The target was a late embryogenesis abundant protein LEA-2 subgroup domain-containing protein from Bacteroidota.

Target sequence: MKALISTLTIAVLALASCKAYKDVQEPEFRDVENVRLIDVGLLESKAGADLVYYNPNSFTVTLSSARGDVYVDDKYLGRFELEDKVSVKKRAEFIIPAILKIDNIGALKNQNEIYKKKEVKIRIDGVARLTKTGFSKEIPIKYEKMESVDKLRSILSRSK

Starting minibinder sequence: MEEEIKEKMKAMIEELIEEIEEMKKEIKKSGGKNKKERRKELFSLLFSFILSFAPLFAQALNQ

Structure prediction before any mutation:
């Protein structure tokens, strides 16, 4: 858990300032808003969500872009991107407007392997661009965690 | 044809969105350790939401 979340923290650290490394704290996930289905095509589905985080640090940075790929058990599921840039202000909540595009064909092809397991590995590989005062740097986004499919199975058994 | 599939997907996804909203209500009621744990559960529920798209799309096609 801590190591996987640390990838996002490292991205924030890189732009915060060299002198503040020891004191940098991870953004705290607080909430999600505006979860929605934007579009369903035959090849691709598109969804959105606004992720609410808190920046406990004393520095401000702009998240100018973020994008990446999402894998389930190392098979491609889709990609995410930042809908708009985000001002990450010191000691304040900030909202990440995320867009997810899911490859319907690839997902259908792999779903029997995913649905039959008790746990699946979620892996996210991407890049974020952080900017401050005309300075920018791309930081890797890495996330990897085993997730139970019990909740997914429960949801699917209730769907008509 | 495409719009029919979209409407079926919308209906099923709206049930998932309702579960997310219920979890958010529980977070607002919670304090201390319970709130932190419920936020972790909410984060995990987002992955269940993402993972549901393929099987729900398959269900919509088979209706």
């Amino acid at each position: 858990m801590k190591a996987l979340i640390s990838t996002l923290t490292i991205a924030v650290l890189a732009l915060a300032s060299c002198k503040a490394y020891k004191d940098v704290q991870e953004p705290e996930f607080r909430d999600v808003e505006n979860v929605r289905l934007i579009d369903v095509g035959l090849l691709e589905s598109k969804a959105g969500a606004d992720l609410v985080y808190y920046n406990p640090n004393s520095f401000t940075v702009t998240l100018s872009s973020a994008r990446g790929d999402v894998y389930v058990d190392d098979k491609y599921l889709g990609r995410f991107e930042l809908e708009d840039k985000v001002s990450v202000k010191k000691r304040a909540e900030f909202i990440i407007p995320a867009i997810l595009k899911i490859d319907n064909i690839g997902a259908l092809k792999n779903q029997n392997e995913i649905y039959k397991k008790k746990e699946v590995k979620i892996r996210i590989d991407g890049v974020a661009r952080l900017t401050k005062t005309g300075f920018s740097k791309e930081i890797p986004i890495k996330y990897e965690k085993m997730e139970s499919v019990d909740k997914l199975r429960s949801i699917l058994s209730r769907s008509k | 044809m495409e719009e029919e599939i979209k409407e079926k997907m919308k209906a099923m996804i709206e049930e998932l969105i309702e579960e997310i909203e219920e979890m958010k209500k529980e977070i607002k009621k919670s304090g201390g350790k319970n709130k932190k744990e419920r936020r972790k559960e909410l984060f995990s529920l987002l992955f269940s939401f993402i993972l549901s798209f393929a099987p729900l799309f398959a269900q919509a096609l088979n209706q």

All structures and effects on binding were computed rather than measured, and reflect how a structure prediction model rated each interface.

Trial 1 applied I13V+L42I+L56P+F57Y to the starting design, the initial baseline. Binder Ile13 had touched target Leu37, binder Leu42 target Phe29, Asp31 and Val32, Leu56 target Leu156, and Phe57 target Val40, Leu42, Asn104 and Leu108. The variant was predicted to bind worse and was discarded. Tyr57 formed hydrogen bonds with target Ser45, Asn104 and the Gly41 backbone, but Pro56 lost its partner. Reduced nonpolar contact may have outweighed the new bonds.

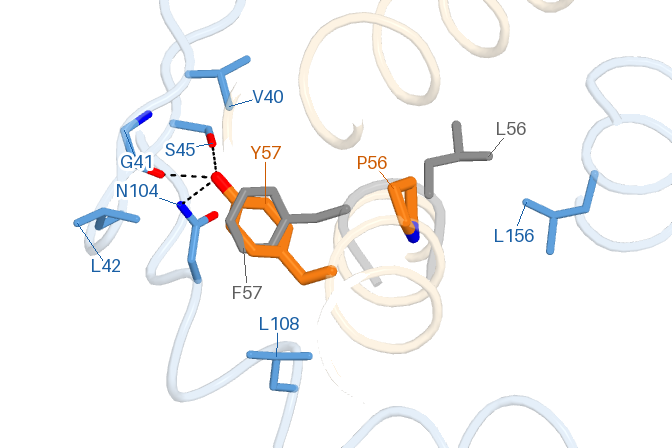
F57Y and L56P (old side chains gray, new orange) with target Gly41, Ser45, Asn104 and Leu156 (blue). Only one of the repeated predictions is pictured each time, with dashes for its possible hydrogen bonds; a bond that most other predictions lack is treated as absent in the text.

Trial 2, K6Q+L46Q+F57M, altered binder Phe57 along with Lys6, which formed a salt bridge with target Asp39, and Leu46, which rested against target Phe29 and Val32. The predicted effect was strongly negative. The model could not place this binder reliably, perhaps partly because glutamine suited a nonpolar patch poorly.

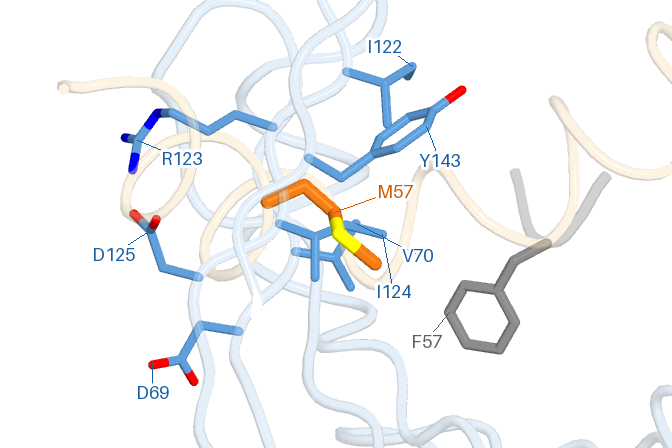
F57M, overlaid on the baseline pose, with target Val70, Ile122, Ile124 and Tyr143.

In trial 3, R39N+L45K+A54S replaced binder residues that touched target Arg30, Lys151 and Ala107, respectively. By the model, the variant was far less likely to bind. No dependable arrangement emerged, although repulsion between the new Lys45 and target Lys151 was one plausible cause.

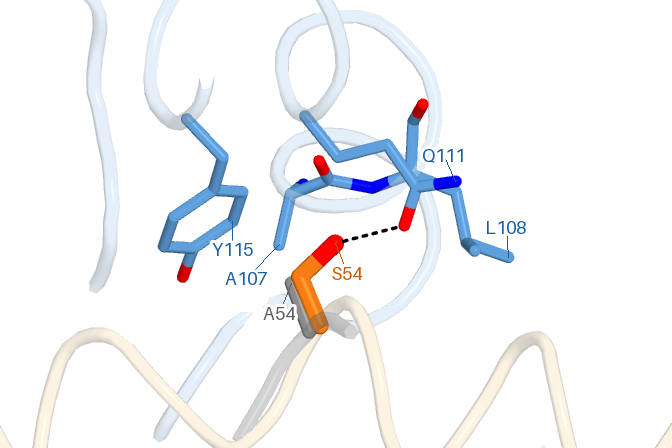
A54S with target Ala107, Leu108, Gln111 and Tyr115.

Trial 4 introduced L42E+A54M+F57W+A58T. Binder Leu42 had covered target Phe29 and Val32, while Ala54, Phe57 and, marginally, Ala58 met the region around target Ala107 and Leu108. The set was predicted to diminish binding greatly. Its geometry was uncertain, but a charge on a nonpolar patch or crowding by larger side chains could have contributed.

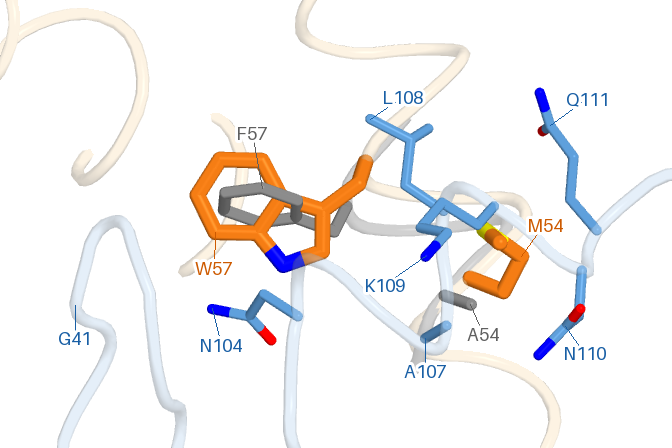
F57W and A54M with target Asn104, Ala107, Leu108 and Gln111.

Trial 5, L42K+F57Y+Q59M, again changed binder Leu42, beside target Phe29, and Phe57, beside target Val40, adding Gln59, which grazed target Leu156, Ser159 and Lys160. It was predicted to bind far worse and yielded no trustworthy complex. Together with trial 4, this suggested that binder position 42 disfavored either charge, although both variants also lacked Phe57.

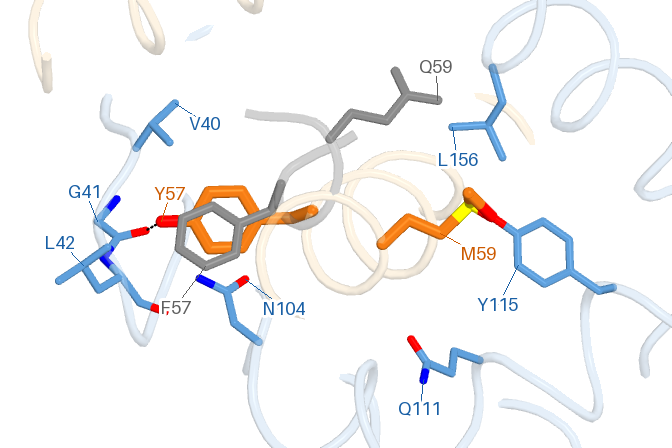
F57Y and Q59M with target Val40, Leu42, Asn104 and Leu156.

Trial 6 tested I50L+L51F+L61I. Binder Ile50 had contacted target Leu100, binder Leu51 target Val72 and Ile122, and Leu61, faintly, target Leu108. The combination was predicted to be deleterious. Phe51 reached target Val70, Leu77, Leu100 and Ile122, while binder Leu16 lost target Ile155. The bulkier ring may have shifted how the helices sat, but the contacts gave no clear explanation.

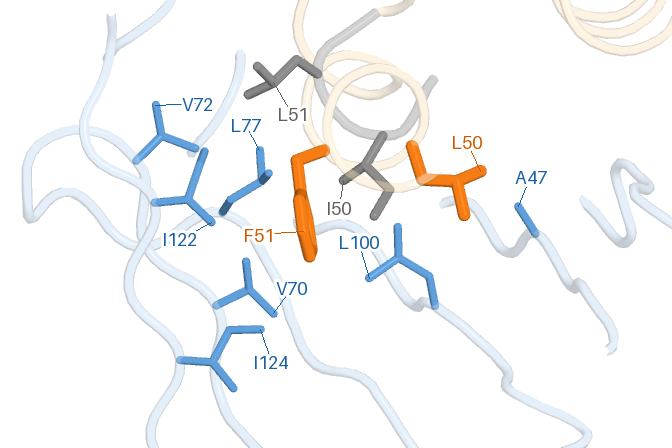
L51F and I50L with target Val70, Val72, Leu77, Leu100 and Ile122.

In trial 7, I20Q+F47Q+L61E changed binder Ile20, next to target Val35, Phe47, against target Ile122, Tyr143 and Glu147, and the peripheral Leu61. Binding was predicted to diminish sharply. The binder's position was unresolved, possibly because polar side chains could not replace the hydrophobic contacts removed from both helices.

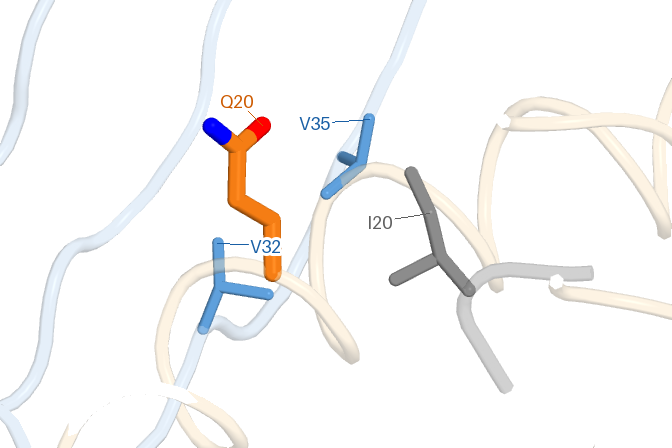
I20Q, overlaid on the baseline pose, with target Val32 and Val35.

Trial 8 made M9A+F49W+A54V. Binder Met9 had touched target Val40, Phe49 target Val35 and Ala47, and Ala54 target Ala107. The predicted effect was negative. Trp49 kept the same partners and Val54 added target Gln111 and Ile114, but Ala9 scarcely reached Val40. Lost coverage there, or a tight fit for the enlarged residues, may have been responsible.

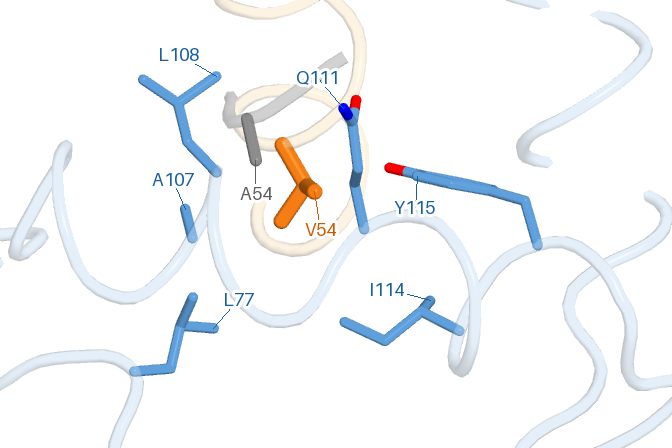
A54V with target Ala107, Gln111 and Ile114.

Trial 9 combined E19S+F43I+L45F+F53M. Binder Glu19 had formed salt bridges with target Lys151 and Arg158, and Leu45 also touched that lysine. Phe43 lay against target Phe29 and Tyr143, and Phe53 against target Leu37, Ser45, Ala47 and Ile102. The model rated the variant less likely to bind. Ser19 lost the bridges, Ile43 lost Tyr143, and Met53 lost Leu37 and Ser45, which probably outweighed Phe45 reaching target Ile155.

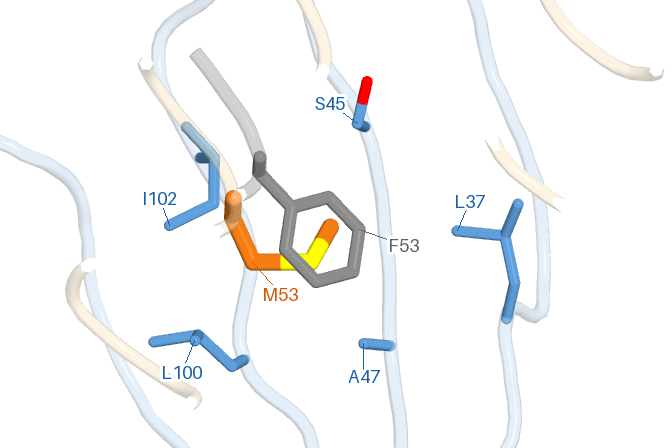
F53M with target Leu37, Ser45, Ala47 and Ile102.

Trial 10, M9V+E19Q+K24V, changed binder Met9, beside target Val40, the salt-bridging Glu19, and Lys24, which touched target Asp31 and hydrogen-bonded to the Val32 backbone. The set was predicted to be neutral and was not kept. Val9 retained Val40, Gln19 still touched target Arg158, and Val24 only brushed Val32. The lost polar interactions appeared dispensable, or were offset by new contacts elsewhere.

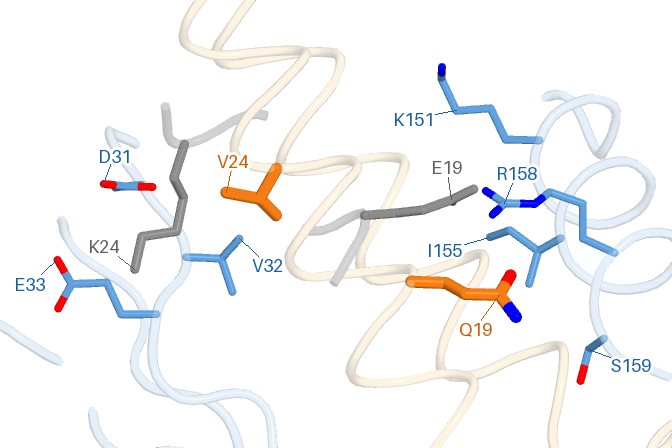
E19Q and K24V with target Asp31, Val32, Lys151 and Arg158.

In trial 11, L51T+A54K+L61P replaced binder Leu51, against target Val72 and Ile122, Ala54, against target Ala107, and Leu61, near target Leu108. It was predicted to be strongly deleterious. Thr51 kept only Val72, Lys54 lay among target Leu77, Ala107, Asn110 and Ile114, and Pro61 made no lasting contact. Polar groups in largely nonpolar surroundings were a likely cost, and proline may have frayed the helix end.

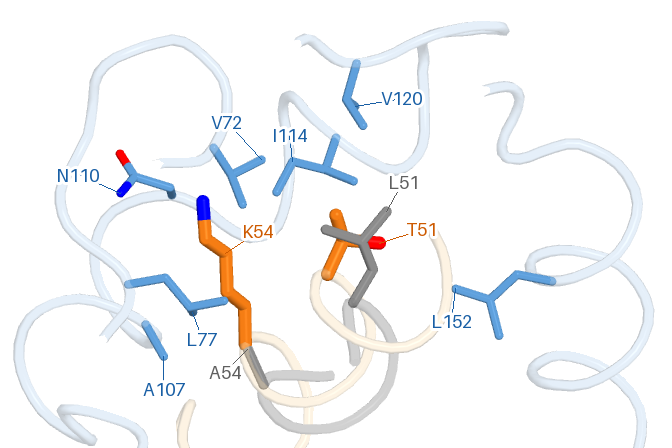
A54K and L51T with target Val72, Leu77, Ala107, Asn110 and Ile114.

Trial 12 introduced L46M+I50L+F53Q. Binder Leu46 had met target Phe29 and Val32, Ile50 target Leu100, and Phe53 the pocket formed by target Leu37, Ser45, Ala47 and Ile102. The variant was predicted to bind worse. Met46 exchanged Phe29 for target Leu51, Leu50 kept its partner, and Gln53 retained only Ile102. As in trial 9, the pocket seemed better filled by phenylalanine.

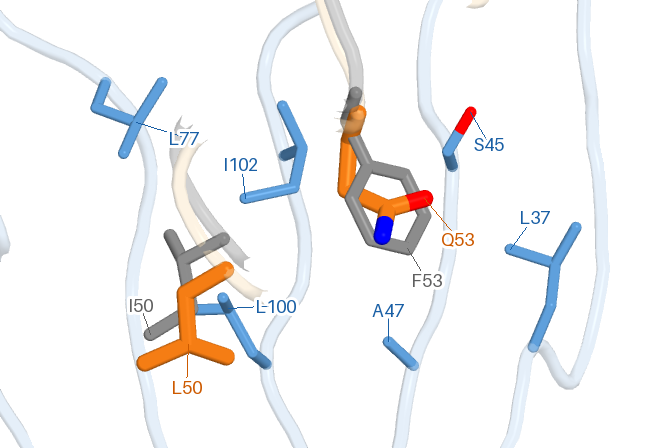
F53Q and I50L with target Leu37, Ala47, Leu100 and Ile102.

Trial 13, I50K+L51V+A54L+P55A, altered a binder stretch that contacted target Leu100, Val72, Ile122, Ala107 and Leu156. By the model, binding became much less likely, and no reliable contacts could be assigned. Burying lysine near Leu100 was a plausible penalty, inseparable from the other mutations.

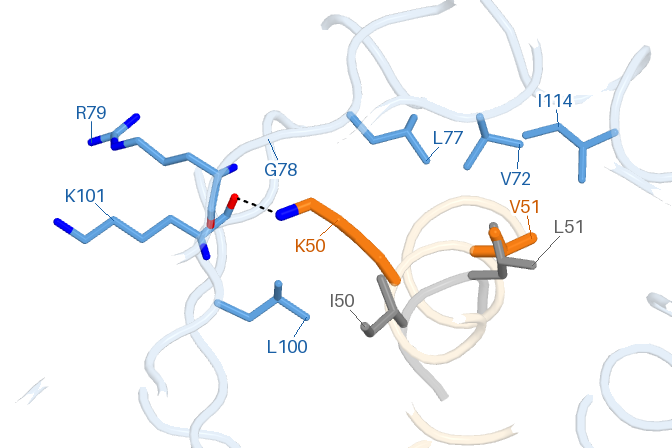
L51V and I50K with target Val72, Leu77 and Leu100.

Trial 14 applied M9F+S48Q+A54P to the still unchanged baseline. Binder Met9 had touched target Val40 and Ala54 target Ala107, while Ser48 only skimmed target Lys151, Leu152 and Ile155. The mutations were predicted to boost binding, and the variant became the baseline. Gln48 hydrogen-bonded to the backbone of target Ser148, Lys151 and Leu152, Phe9 added target Asn104, and Pro54 met target Leu77. Glutamine's longer side chain probably spanned a gap that serine could not, although its contribution was not isolated.

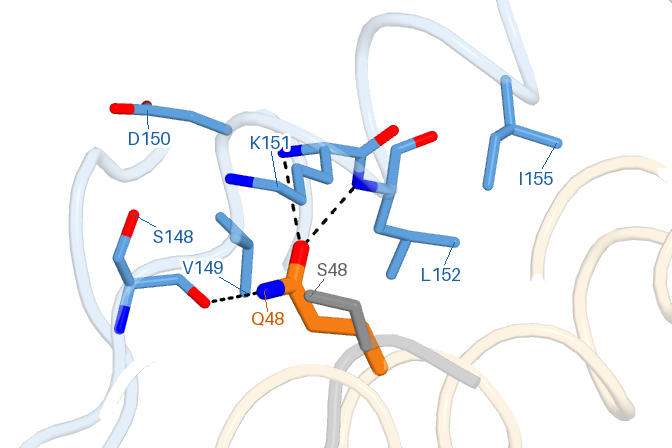
S48Q with target Ser148, Val149, Lys151 and Leu152.

Trial 15 tested E2R+K24D+F43M+F47M. Binder Glu2 had touched target Leu42, and Lys24 formed a salt bridge with target Asp31. Phe43 and Phe47 together covered target Phe29, Ile122, Ile124, Tyr143 and Glu147. The predicted effect was strongly negative, with no well-defined binding mode. Repulsion between the new aspartate and Asp31, and the removal of both rings, were possible reasons.

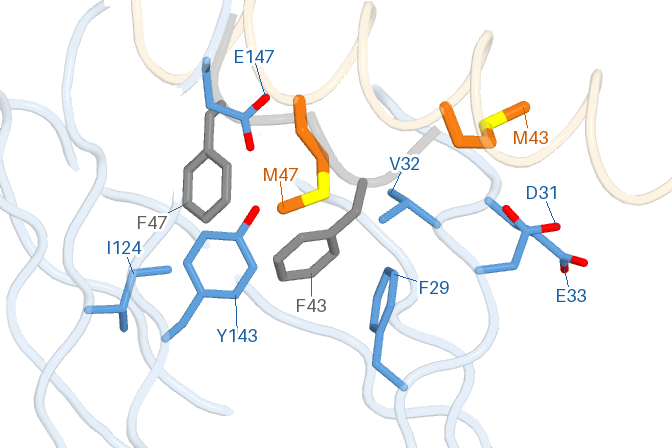
F47M and F43M with target Phe29, Ile124, Tyr143 and Glu147.

In trial 16, M23Q+F47L+P55V changed binder Met23, against target Lys151 and Ile155, Phe47, over target Ile122 and Ile124, and Pro55, against target Tyr115 and Leu156. The variant was predicted to bind about as well, and the baseline stayed. Gln23 loosened its contacts and Val55 kept Leu156. Leu47 lost Ile124 but retained target Ile122, Tyr143 and Glu147, suggesting that a branched hydrophobic residue could stand in for the ring.

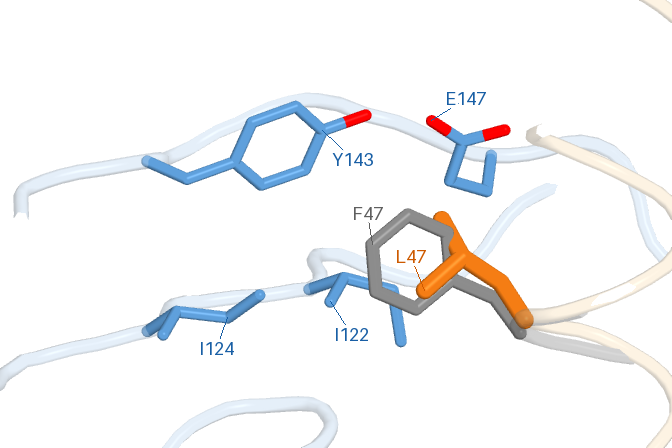
F47L with target Ile122, Ile124, Tyr143 and Glu147.

Trial 17, M23Q+P55V+Q59E+Q63S, repeated two of those mutations and also changed binder Gln59, hydrogen-bonded to target Ser159, and Gln63, which had no regular partner. It was predicted to bind far worse. Gln23 left the interface, Val55 met target Ile114, Leu152 and Leu156, and Glu59 touched Leu156 without the former hydrogen bond. Comparison with trial 16 tentatively implicated Q59E, although the variants also differed at positions 47 and 63.

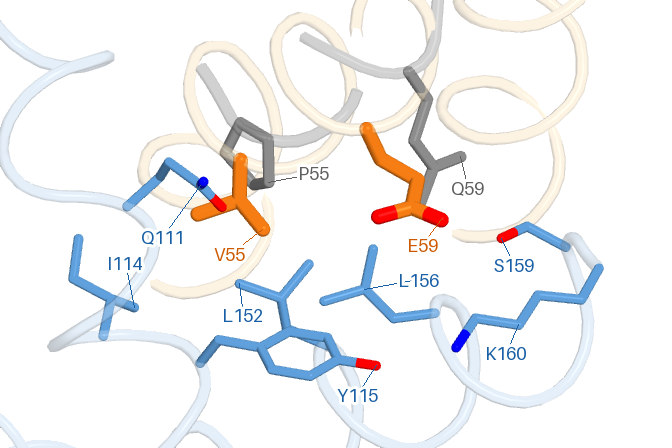
P55V and Q59E with target Ile114, Leu152, Leu156 and Ser159.

Trial 18 introduced E19D+M23T+L42I. Binder Glu19 had formed a salt bridge with target Arg158, Met23 touched target Lys151 and Ile155, and binder Leu42 met target Phe29 and Asp31. The set was predicted to be beneficial and joined the baseline. Asp19 stayed against Arg158, Thr23 had no persistent contact, and Ile42 touched target Phe29 and Val32. Isoleucine may have suited that nonpolar patch, but it also appeared in the unfavorable trial 1, and the contacts did not clearly explain the gain.

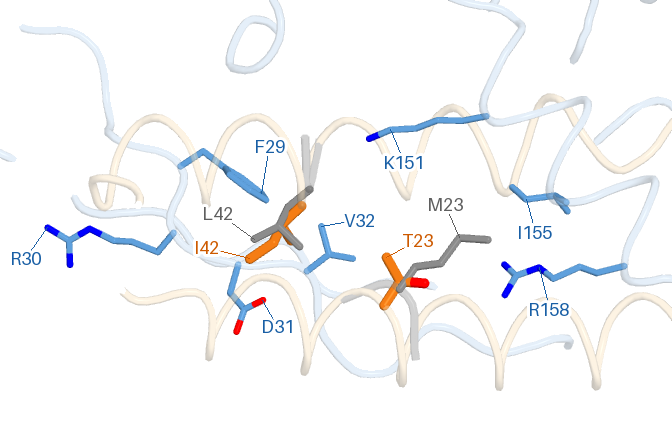
L42I and M23T with target Phe29, Val32, Lys151 and Ile155.

Trial 19 made M1G+E14L+E15N+L16V. Of these binder residues, only Leu16 had consistently touched the target, at Ile155. The variant was more likely to bind, by the model, and was adopted. Val16 kept Ile155, the other new residues remained off the interface, and binder Gln48 regained a hydrogen bond to the target Ser148 backbone, lost in trial 18. The benefit may therefore have been indirect.

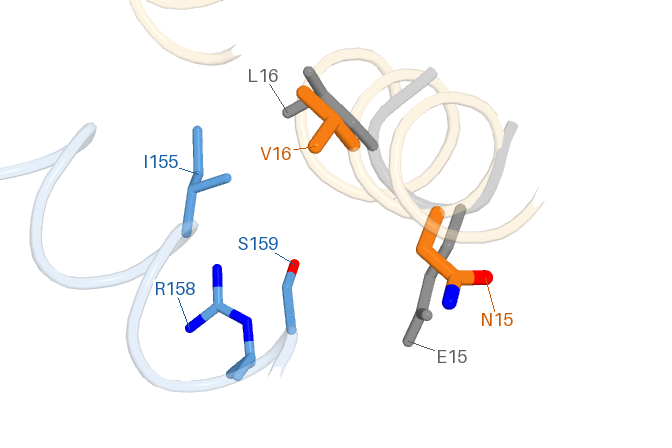
L16V and E15N with target Ile155, Arg158 and Ser159.

The best design combined the mutations of trials 14, 18 and 19. It was predicted to bind far better than the starting design, with a confidently modelled interface.

Final sequence: GEEEIKEKFKAMILNVIEDIEETKKEIKKSGGKNKKERRKEIFSLLFQFILSFPPLFAQALNQ

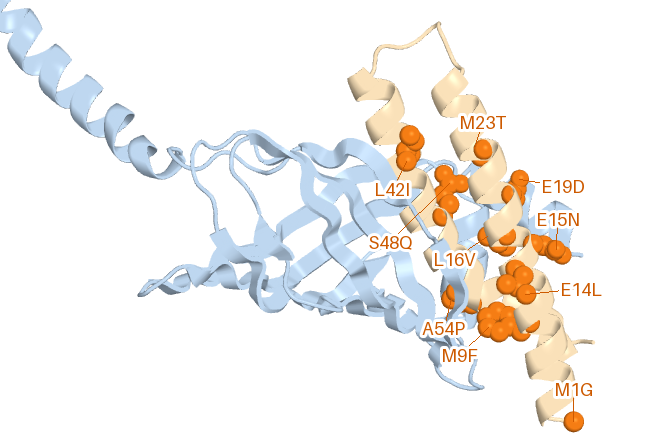
The final complex, with the target pale blue, the binder pale orange and side chains that differ from the start as orange spheres.

Overall, the predictions favored a broad hydrophobic face on the binder's second helix, although no mutation was tested alone. Binder Ile42 and Phe43 covered target Phe29, and phenylalanine or leucine at position 47 covered target Ile122 and Tyr143. Binder Phe49 and Phe53 lay along target Val35, Leu37, Ala47 and Ile102, and the aliphatic Ile50 and Leu51 met target Val72, Leu77 and Leu100. Compact, nonpolar Pro54 and Pro55, followed by Leu56 and Phe57, extended this face to target Asn104, Tyr115 and Leu156, while Phe9 on the first helix covered target Val40. The favored polar residues had specific partners: binder Gln48 reached the target backbone at Ser148 and Leu152, and in the final model Asp19 and Lys24 formed salt bridges with target Arg158 and Asp31, though such bridges appeared replaceable.

The predictions disfavored combinations that put charged or polar side chains at binder positions 42, 46, 47, 50, 51, 53 or 54, removed the phenylalanine at 43, 53 or 57, or placed a like charge beside target Asp31 or Lys151.